Reshaping a nanobody against a family 2 glycosyltransferase

The starting design is a 126-residue nanobody that sits across a strand and a helix end of its target, a family 2 glycosyltransferase from Bacillota, possibly a single domain of that protein. Everything said here about structures and binding comes from computed predictions, with nothing measured.

Target sequence: MITSIVVLTYNELDKTKQCIDSLYKHTKRDDYELIIVDNGSSDGTKAYIQSLSDVIFIDNEKNQGFAKGCNQGLNVATGADVLFLNNDTVLTPNWLEPLRKALHETDQVAW

Starting nanobody: QVQLQESGGGLVQAGGSLRLSCAASGNFRRILQMGWYRQAPGKERELVASILGISDTNYADSVKGRFTISRDNAKNTVYLQMNSLKPEDTAVYYCAANDDPRRYTPRLREDRVSYWGQGTQVTVSS

The predicted pose of the binder on its target:
Amino acid sequence: MITSIVVLTYNELDKTKQCIDSLYKHTKRDDYELIIVDNGSSDGTKAYIQSLSDVIFIDNEKNQGFAKGCNQGLNVATGADVLFLNNDTVLTPNWLEPLRKALHETDQVAW
Amino acid sequence: QVQLQESGGGLVQAGGSLRLSCAASGNFRRILQMGWYRQAPGKERELVASILGISDTNYADSVKGRFTISRDNAKNTVYLQMNSLKPEDTAVYYCAANDDPRRYTPRLREDRVSYWGQGTQVTVSS
């Protein structure tokens, strides 16, 4: 099972690096696909994202807004779940598994 | 490894309609960005329409409201419905695909195309 993790970026390169580094450190690579939607950064964020392996990068020329960026990520997601992750988040060990477990337990119950 | 096969071109009277199809074949999980370019005699090739993912579409200004791009993800097939055709739409239409996940842009840029079809002629008579 794969979770699609969507990160929207607009400048703030250092925060994005910290976020992505924590994601790689604390998340099993086989559990997710990483989708990064850049909303027109001019601070080196695009070059950083292009240096990453195994990412889907949607490269916008200008800021198209939060809602459109989220929809761009959804349009290319292939995972069973989709999670939107802010670029200022620093993830901790074992952060993903409890969230996936809670989602699937809810789906198993007919309401 | 990916081959693009166009169909649906032909001769049509002005005001008429045509539907182009382009089927991708090959061993990829999914081609996320596809589109149509066209080239009239003596002119540069230009983007007509592109689609990224399920429904993120973009159109050339000259075809907005008349042409509709869509896709069937199960078949890796892209379609171009062309309505209200004008003589100015006469061109060879090329299917184009981008399979590089690190180089998607909202519009399918020509320098991002990984695969081209052979082209199909559309001729609109007055």

Residues are numbered sequentially along each chain, without an antibody scheme. In CDR3, Pro101 and Tyr104 rest on target Ile56 and form backbone hydrogen bonds along the strand, at Phe57 and Asp59. Nanobody Arg102 reaches the backbone of target Gln50 and Leu52, while Pro106 lies against target Asn60. In CDR2, Ile54 and Ser55 hydrogen-bond to target Asn75 at the helix end, and Leu52 covers target Ile58 and Val76. In CDR1, Leu32 meets target Ile56 and Val76, and Arg30 leans on target Thr78.

Each step makes one replacement in the nanobody and is compared with the parent sequence, the best design up to that point.

Q: What comes of changing arginine 109 to lysine in CDR3?

A: The design ranks about the same, so the parent sequence stays. Arg109 has no lasting contact with the target here, whereas lysine forms a salt bridge with target Glu61. The charge is conserved, and the new pairing brings no clear benefit.

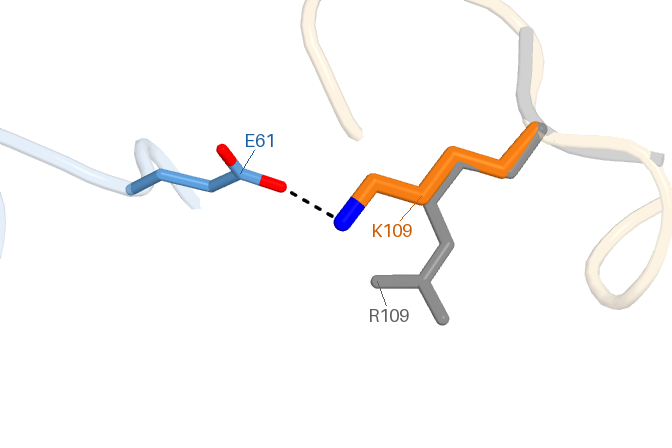
Arginine 109 to lysine beside target Glu61, with the old side chain gray, the new one orange and target residues blue. The close-ups each come from a single predicted structure, whose polar contacts are dashed; a bond that most other predictions lack is treated as absent in the text.

Q: What about isoleucine 54 to arginine in CDR2?

A: This design is predicted to bind better and becomes the parent sequence. Both residues bond backbone to backbone with target Asn75, but arginine adds side-chain hydrogen bonds to the backbone of target Leu74 and Ala77. Helix ends often expose carbonyl oxygens, which probably suit a long, positively charged donor.

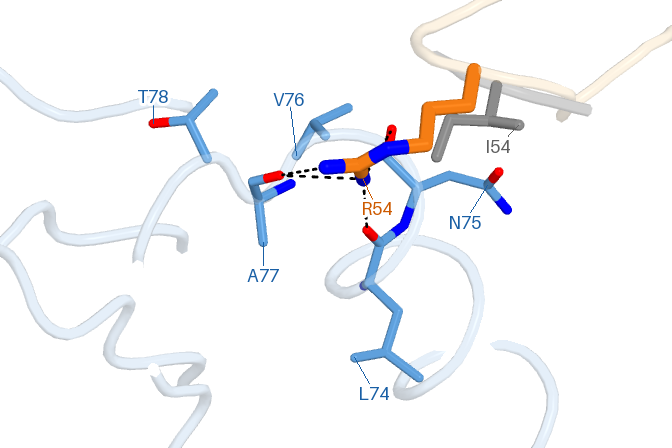
Isoleucine 54 to arginine, with target Leu74 through Thr78.

Q: How does arginine 109 to proline fare?

A: It ranks worse and is dropped. In the current parent sequence Arg109 does form a salt bridge with target Glu61, which proline loses, although nanobody Arg30 gains a hydrogen bond to target Thr78. Since lysine was tolerated, the cost may lie in losing the charge or constraining the loop.

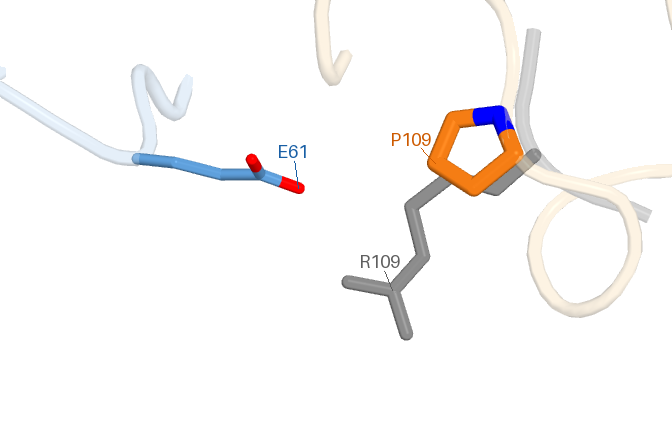
Arginine 109 to proline, near target Glu61.

Q: What happens with proline 101 to leucine in CDR3?

A: The ranking holds roughly level, and proline stays. Leucine gives up the packing on target Ile56 and the backbone bond to Phe57. The loop appears to compensate, as nanobody Arg102 takes over that bond and Arg103 settles on Phe57. Nanobody Arg30 also gains a salt bridge with target Glu33.

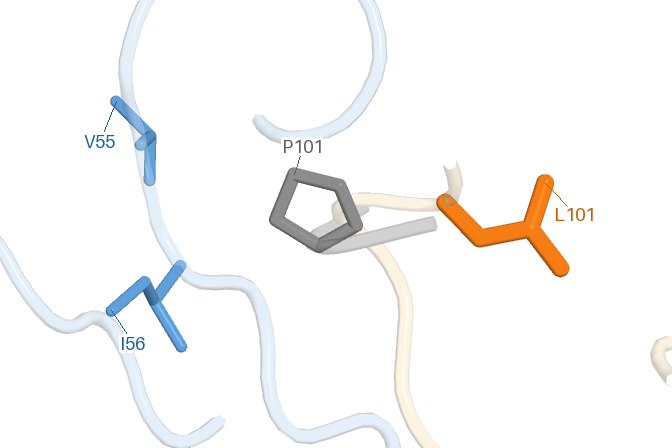
Proline 101 to leucine, with target Val55 and Ile56.

Q: And serine 55 to alanine in CDR2?

A: Predicted binding is about unchanged, so serine is retained. Serine hydrogen-bonds to target Asn75 through both backbone and side chain, while alanine only grazes it. Nanobody Arg102 also loses its bond to target Gln50. The serine hydroxyl seems dispensable when its substitute is small.

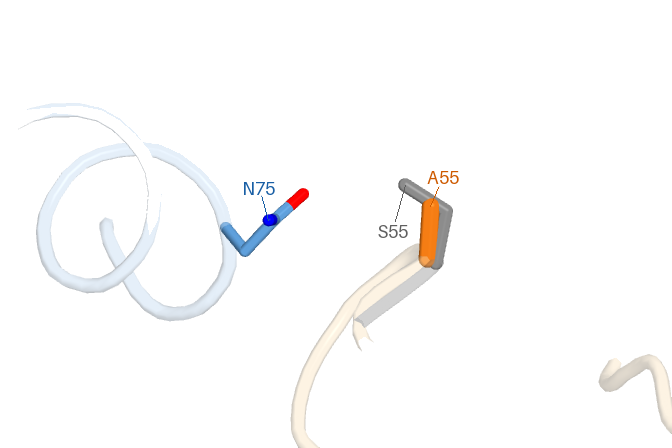
Serine 55 to alanine, next to target Asn75.

Q: Where does arginine 54 to tyrosine lead?

A: The design is predicted to bind worse, and arginine remains. Tyrosine keeps the backbone bond to target Asn75 and lies against that residue, but the bonds to target Leu74 and Ala77 vanish. Ring packing seems a poor substitute for polar contacts at this helix end.

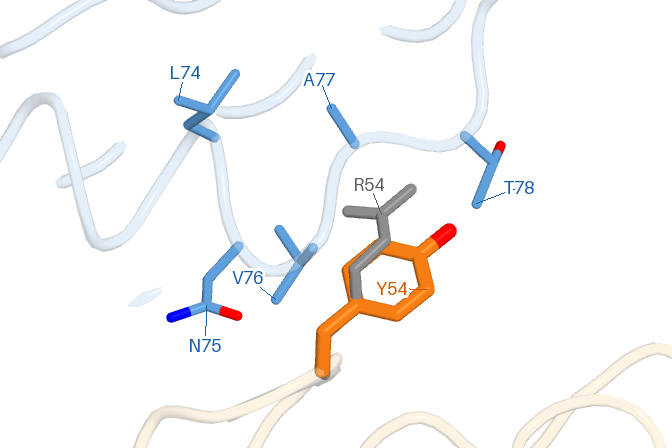
Arginine 54 to tyrosine, with target Leu74 through Thr78.

Q: What does leucine 32 to isoleucine do in CDR1?

A: It ranks much like the parent sequence and is not adopted. The side chain trades target Ile56 for Val76, one hydrophobic partner for another. Nanobody Arg103 gains contacts with target Phe57 and Asp59, including a salt bridge to the latter, while nanobody Asp56 and Arg102 lose theirs with target Asn75 and Gln50.

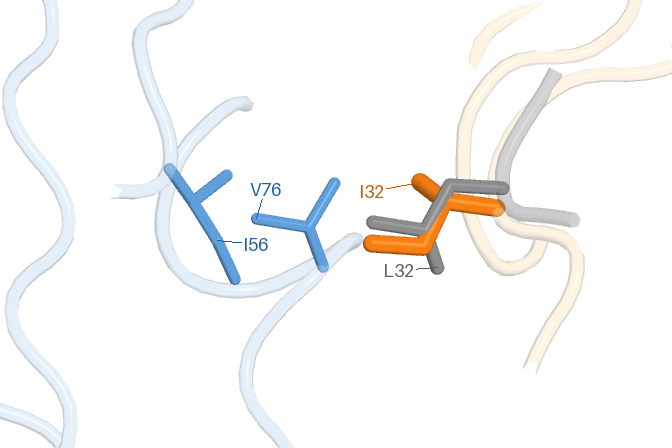
Leucine 32 to isoleucine, with target Ile56 and Val76.

Q: What follows from glycine 53 to alanine in CDR2?

A: The design ranks far worse and is set aside. Glycine only brushes target Asn75 and Val76, whereas alanine presses on both. The neighbors rearrange: nanobody Leu52 and Arg54 make new backbone bonds to Asn75, but Arg54 loses its original backbone pairing, Leu52 leaves target Ile58, and nanobody Asp56 leaves Asn75. Even a methyl group may be enough to unseat this loop.

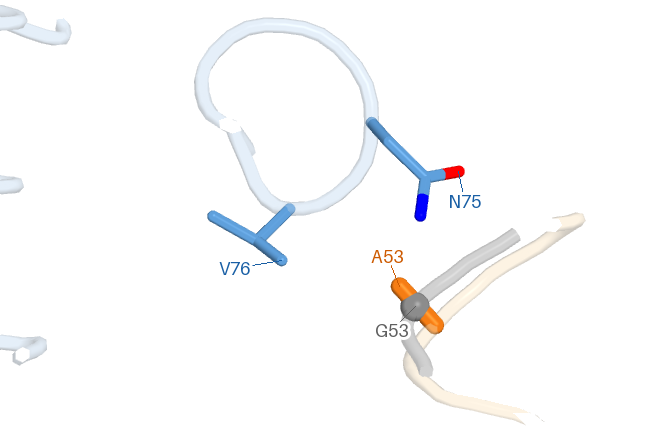
Glycine 53 to alanine, with target Asn75 and Val76.

Q: How about threonine 105 to glycine in CDR3?

A: Predicted binding is worse, so threonine stays. Either residue makes only faint contact with target Asp59, and nanobody Arg30 gains a hydrogen bond to target Thr78. The contacts do not explain the decline, though glycine may make the loop too flexible.

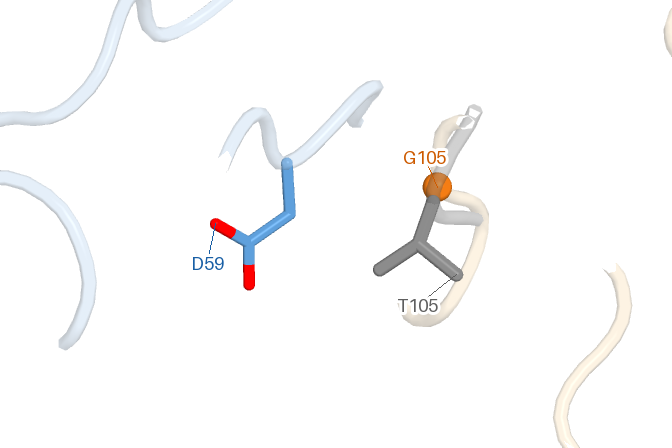
Threonine 105 to glycine, beside target Asp59.

Q: What is the effect of aspartate 56 to proline in CDR2?

A: It ranks worse and goes no further. Aspartate rests on target Asn75, but proline finds no stable partner. Nanobody Ser55 swaps its side-chain hydrogen bond to Asn75 for simple packing, while Arg30 gains a bond to target Thr78. The rigid ring plausibly distorts the loop.

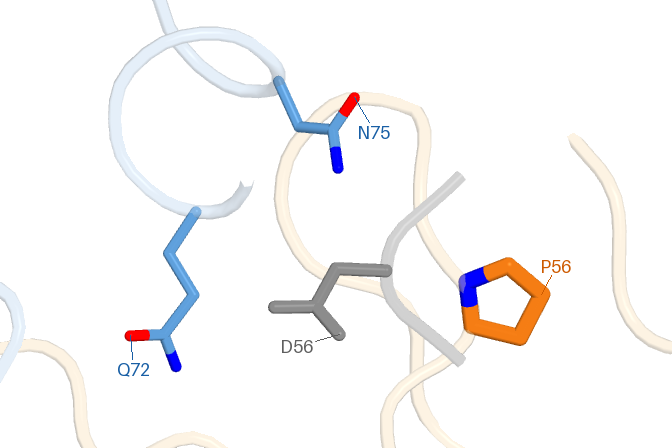
Aspartate 56 to proline, with target Gln72 and Asn75.

Q: What does tyrosine 104 to methionine bring in CDR3?

A: The design is predicted to bind better and takes over as the parent sequence. Methionine preserves the backbone bonds to target Phe57 and Asp59 and the packing on Ile58, but lets go of target Ile56. Nanobody Arg30 gains a salt bridge with target Glu33 and a hydrogen bond to Thr78. A flexible hydrophobic chain may fit against the strand more easily than a ring.

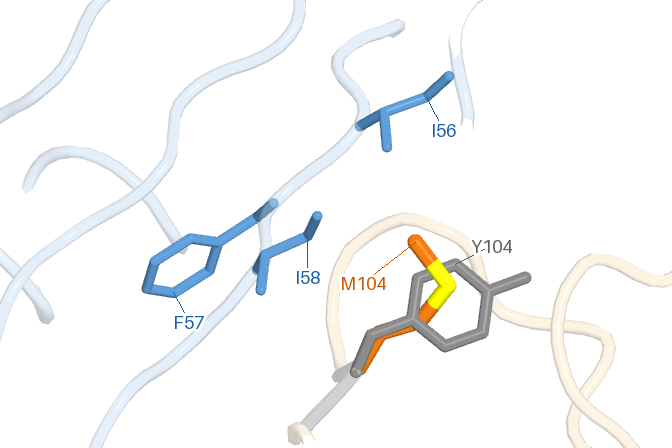
Tyrosine 104 to methionine, with target Ile56, Phe57 and Ile58.

Q: With Met104 present, how does proline 101 to leucine fare?

A: It ranks about level and is not carried forward. This time leucine reproduces both the packing on target Ile56 and the backbone bond to Phe57, and nanobody Leu32 picks up target Val76. The two side chains appear to do the same job.

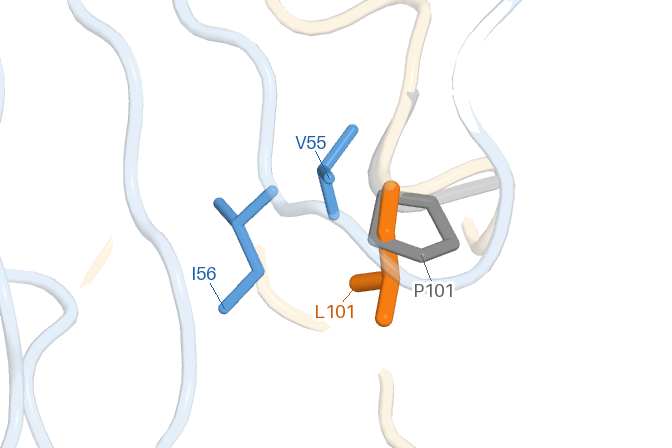
Proline 101 to leucine in the Met104 design, with target Val55 and Ile56.

Q: And leucine 32 to isoleucine in this background?

A: There is no clear change in rank, so leucine stays. Isoleucine keeps target Ile56 and adds Val76, while nanobody Arg30 exchanges target Glu33 and Thr78 for the backbone of Val76. Either isomer seems to serve this hydrophobic patch.

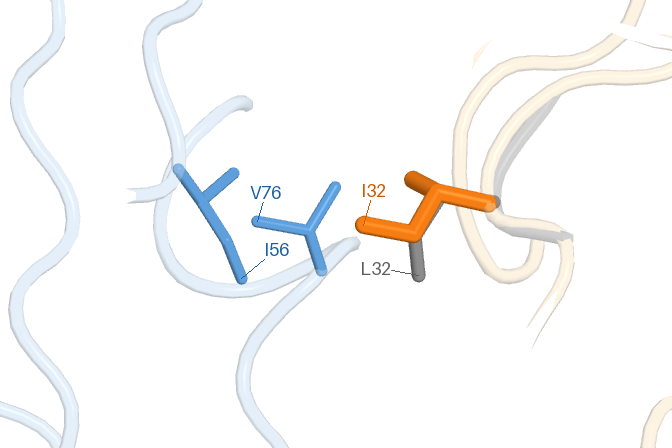
Leucine 32 to isoleucine in the Met104 design, with target Ile56 and Val76.

Q: What comes of serine 55 to valine?

A: The design is predicted to bind worse, and serine is kept. Valine loses the hydrogen bonds to target Asn75 and hardly reaches it. Alanine lost them too without a penalty, so the branched bulk is the likelier problem.

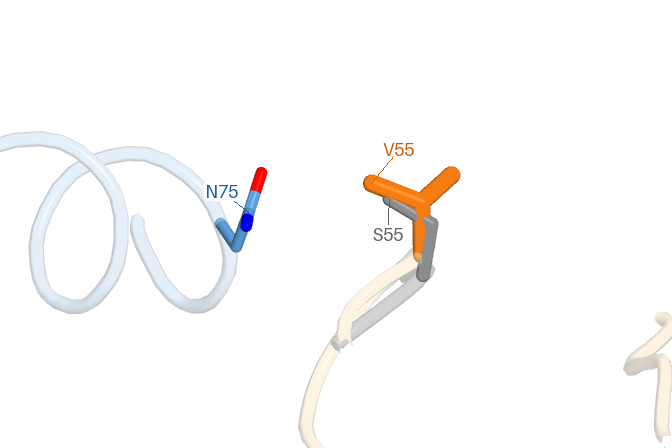
Serine 55 to valine, next to target Asn75.

Q: What about serine 55 to isoleucine?

A: It also ranks worse and is discarded. Isoleucine lies against target Asn75 in place of serine's hydrogen bonds. Taken with alanine and valine, this suggests that the position suits small residues.

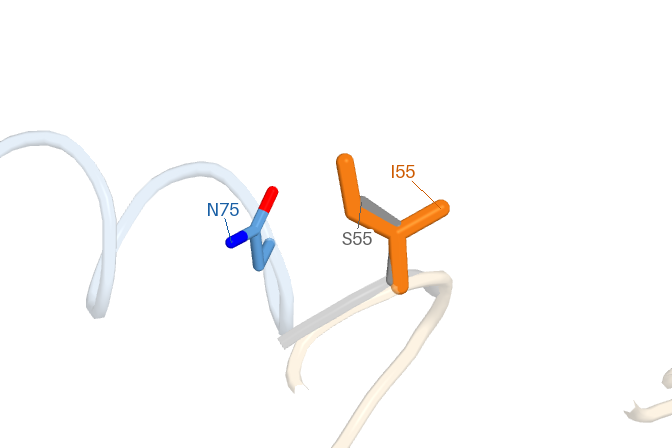
Serine 55 to isoleucine, next to target Asn75.

Q: How does leucine 52 to isoleucine play out in CDR2?

A: It ranks better, giving a new parent sequence. Leucine sits against target Ile58 and Val76, whereas isoleucine only skims these and Asn75. Nanobody Arg30 gains a bond to the Val76 backbone but loses target Glu33, and Met104 loses its backbone bond to target Phe57. These contacts offer no clear explanation for the gain.

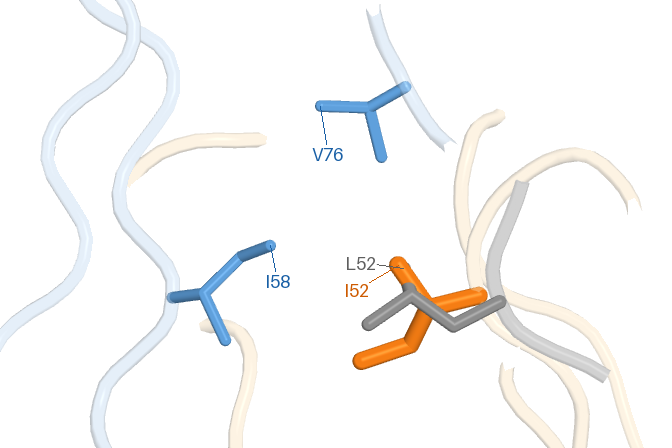
Leucine 52 to isoleucine, with target Ile58 and Val76.

Q: What happens with methionine 104 to phenylalanine?

A: The design ranks far worse, so methionine remains. Met104 bonds backbone to backbone with target Asp59, but with phenylalanine no reliable binding arrangement is predicted. A rigid ring may fit poorly here, although tyrosine did hold the strand in earlier designs, so the surrounding sequence may matter too.

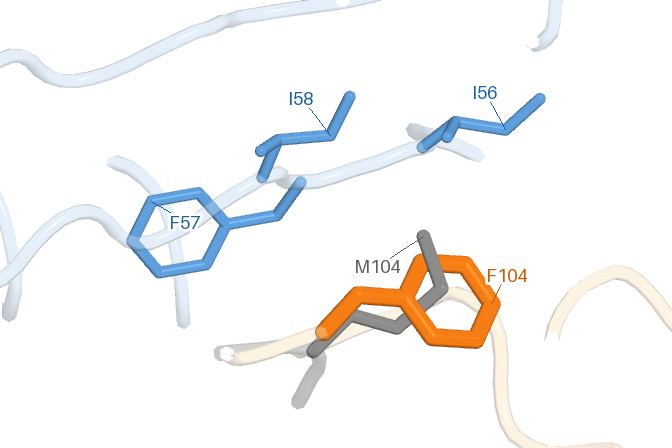
Methionine 104 to phenylalanine, with target Ile56, Phe57 and Ile58.

Q: With Ile52 present, what does proline 101 to leucine do?

A: Predicted binding is again much the same, and proline stays. The contacts with target Ile56 and Phe57 persist. Nanobody Arg30 regains its salt bridge with target Glu33 and Arg102 makes a backbone bond to target Gln50, without evident benefit.

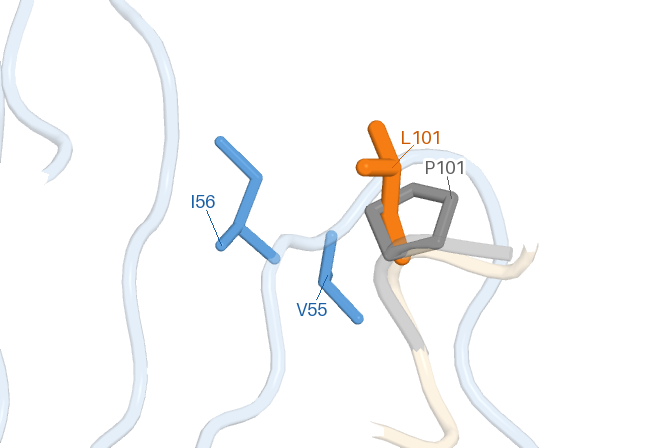
Proline 101 to leucine in the Ile52 design, with target Val55 and Ile56.

Q: What results from returning arginine 54 to isoleucine?

A: The design ranks worse, and arginine is retained. Its side-chain bonds to the backbone of target Leu74, Asn75 and Ala77 disappear, leaving a backbone bond to Asn75. Nanobody Ile52 gains a bond to Asn75, while Asp56 loses contact with it. This supports the idea that arginine's value lies in capping the helix end.

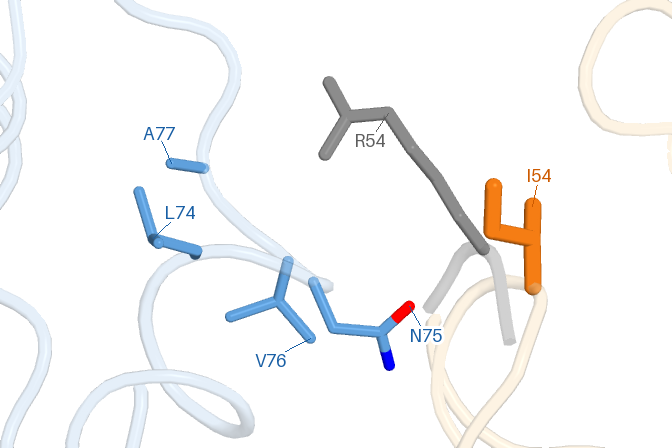
Arginine 54 to isoleucine, with target Leu74 through Ala77.

The best design overall combines isoleucine 54 to arginine, tyrosine 104 to methionine and leucine 52 to isoleucine. It is predicted to bind far better than the starting design, and its interface is modelled with confidence.

Final nanobody: QVQLQESGGGLVQAGGSLRLSCAASGNFRRILQMGWYRQAPGKERELVASIIGRSDTNYADSVKGRFTISRDNAKNTVYLQMNSLKPEDTAVYYCAANDDPRRMTPRLREDRVSYWGQGTQVTVSS

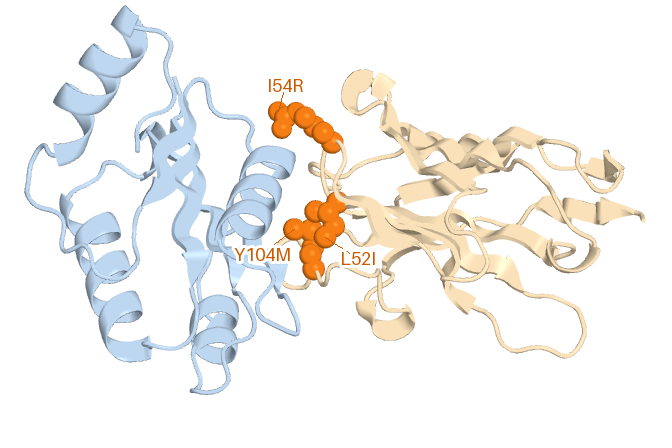
The whole final complex, with the target pale blue, the nanobody pale orange and the side chains that differ from the start as orange spheres.

At the target's helix end, the predictions favor arginine at nanobody position 54, donating hydrogen bonds to the backbone of target Leu74, Asn75 and Ala77. Around it they favor glycine at 53, a small serine or alanine at 55, aspartate over proline at 56, and isoleucine over leucine at 52.

Along the target's strand, they favor a flexible methionine at nanobody position 104, its backbone paired with target Asp59, followed by Thr105 and Pro106 resting on target Asp59 and Asn60. Hydrophobic residues cover target Ile56, with proline or leucine acceptable at nanobody position 101 and leucine or isoleucine at 32. Arginine and lysine both suit 109.

The predictions weigh against even a methyl group at 53 and phenylalanine at 104 most heavily. They also disfavor isoleucine or tyrosine at 54, branched side chains at 55, glycine at 105 and proline at 109. Extra contacts alone are a poor guide, since several replacements add them without ranking better.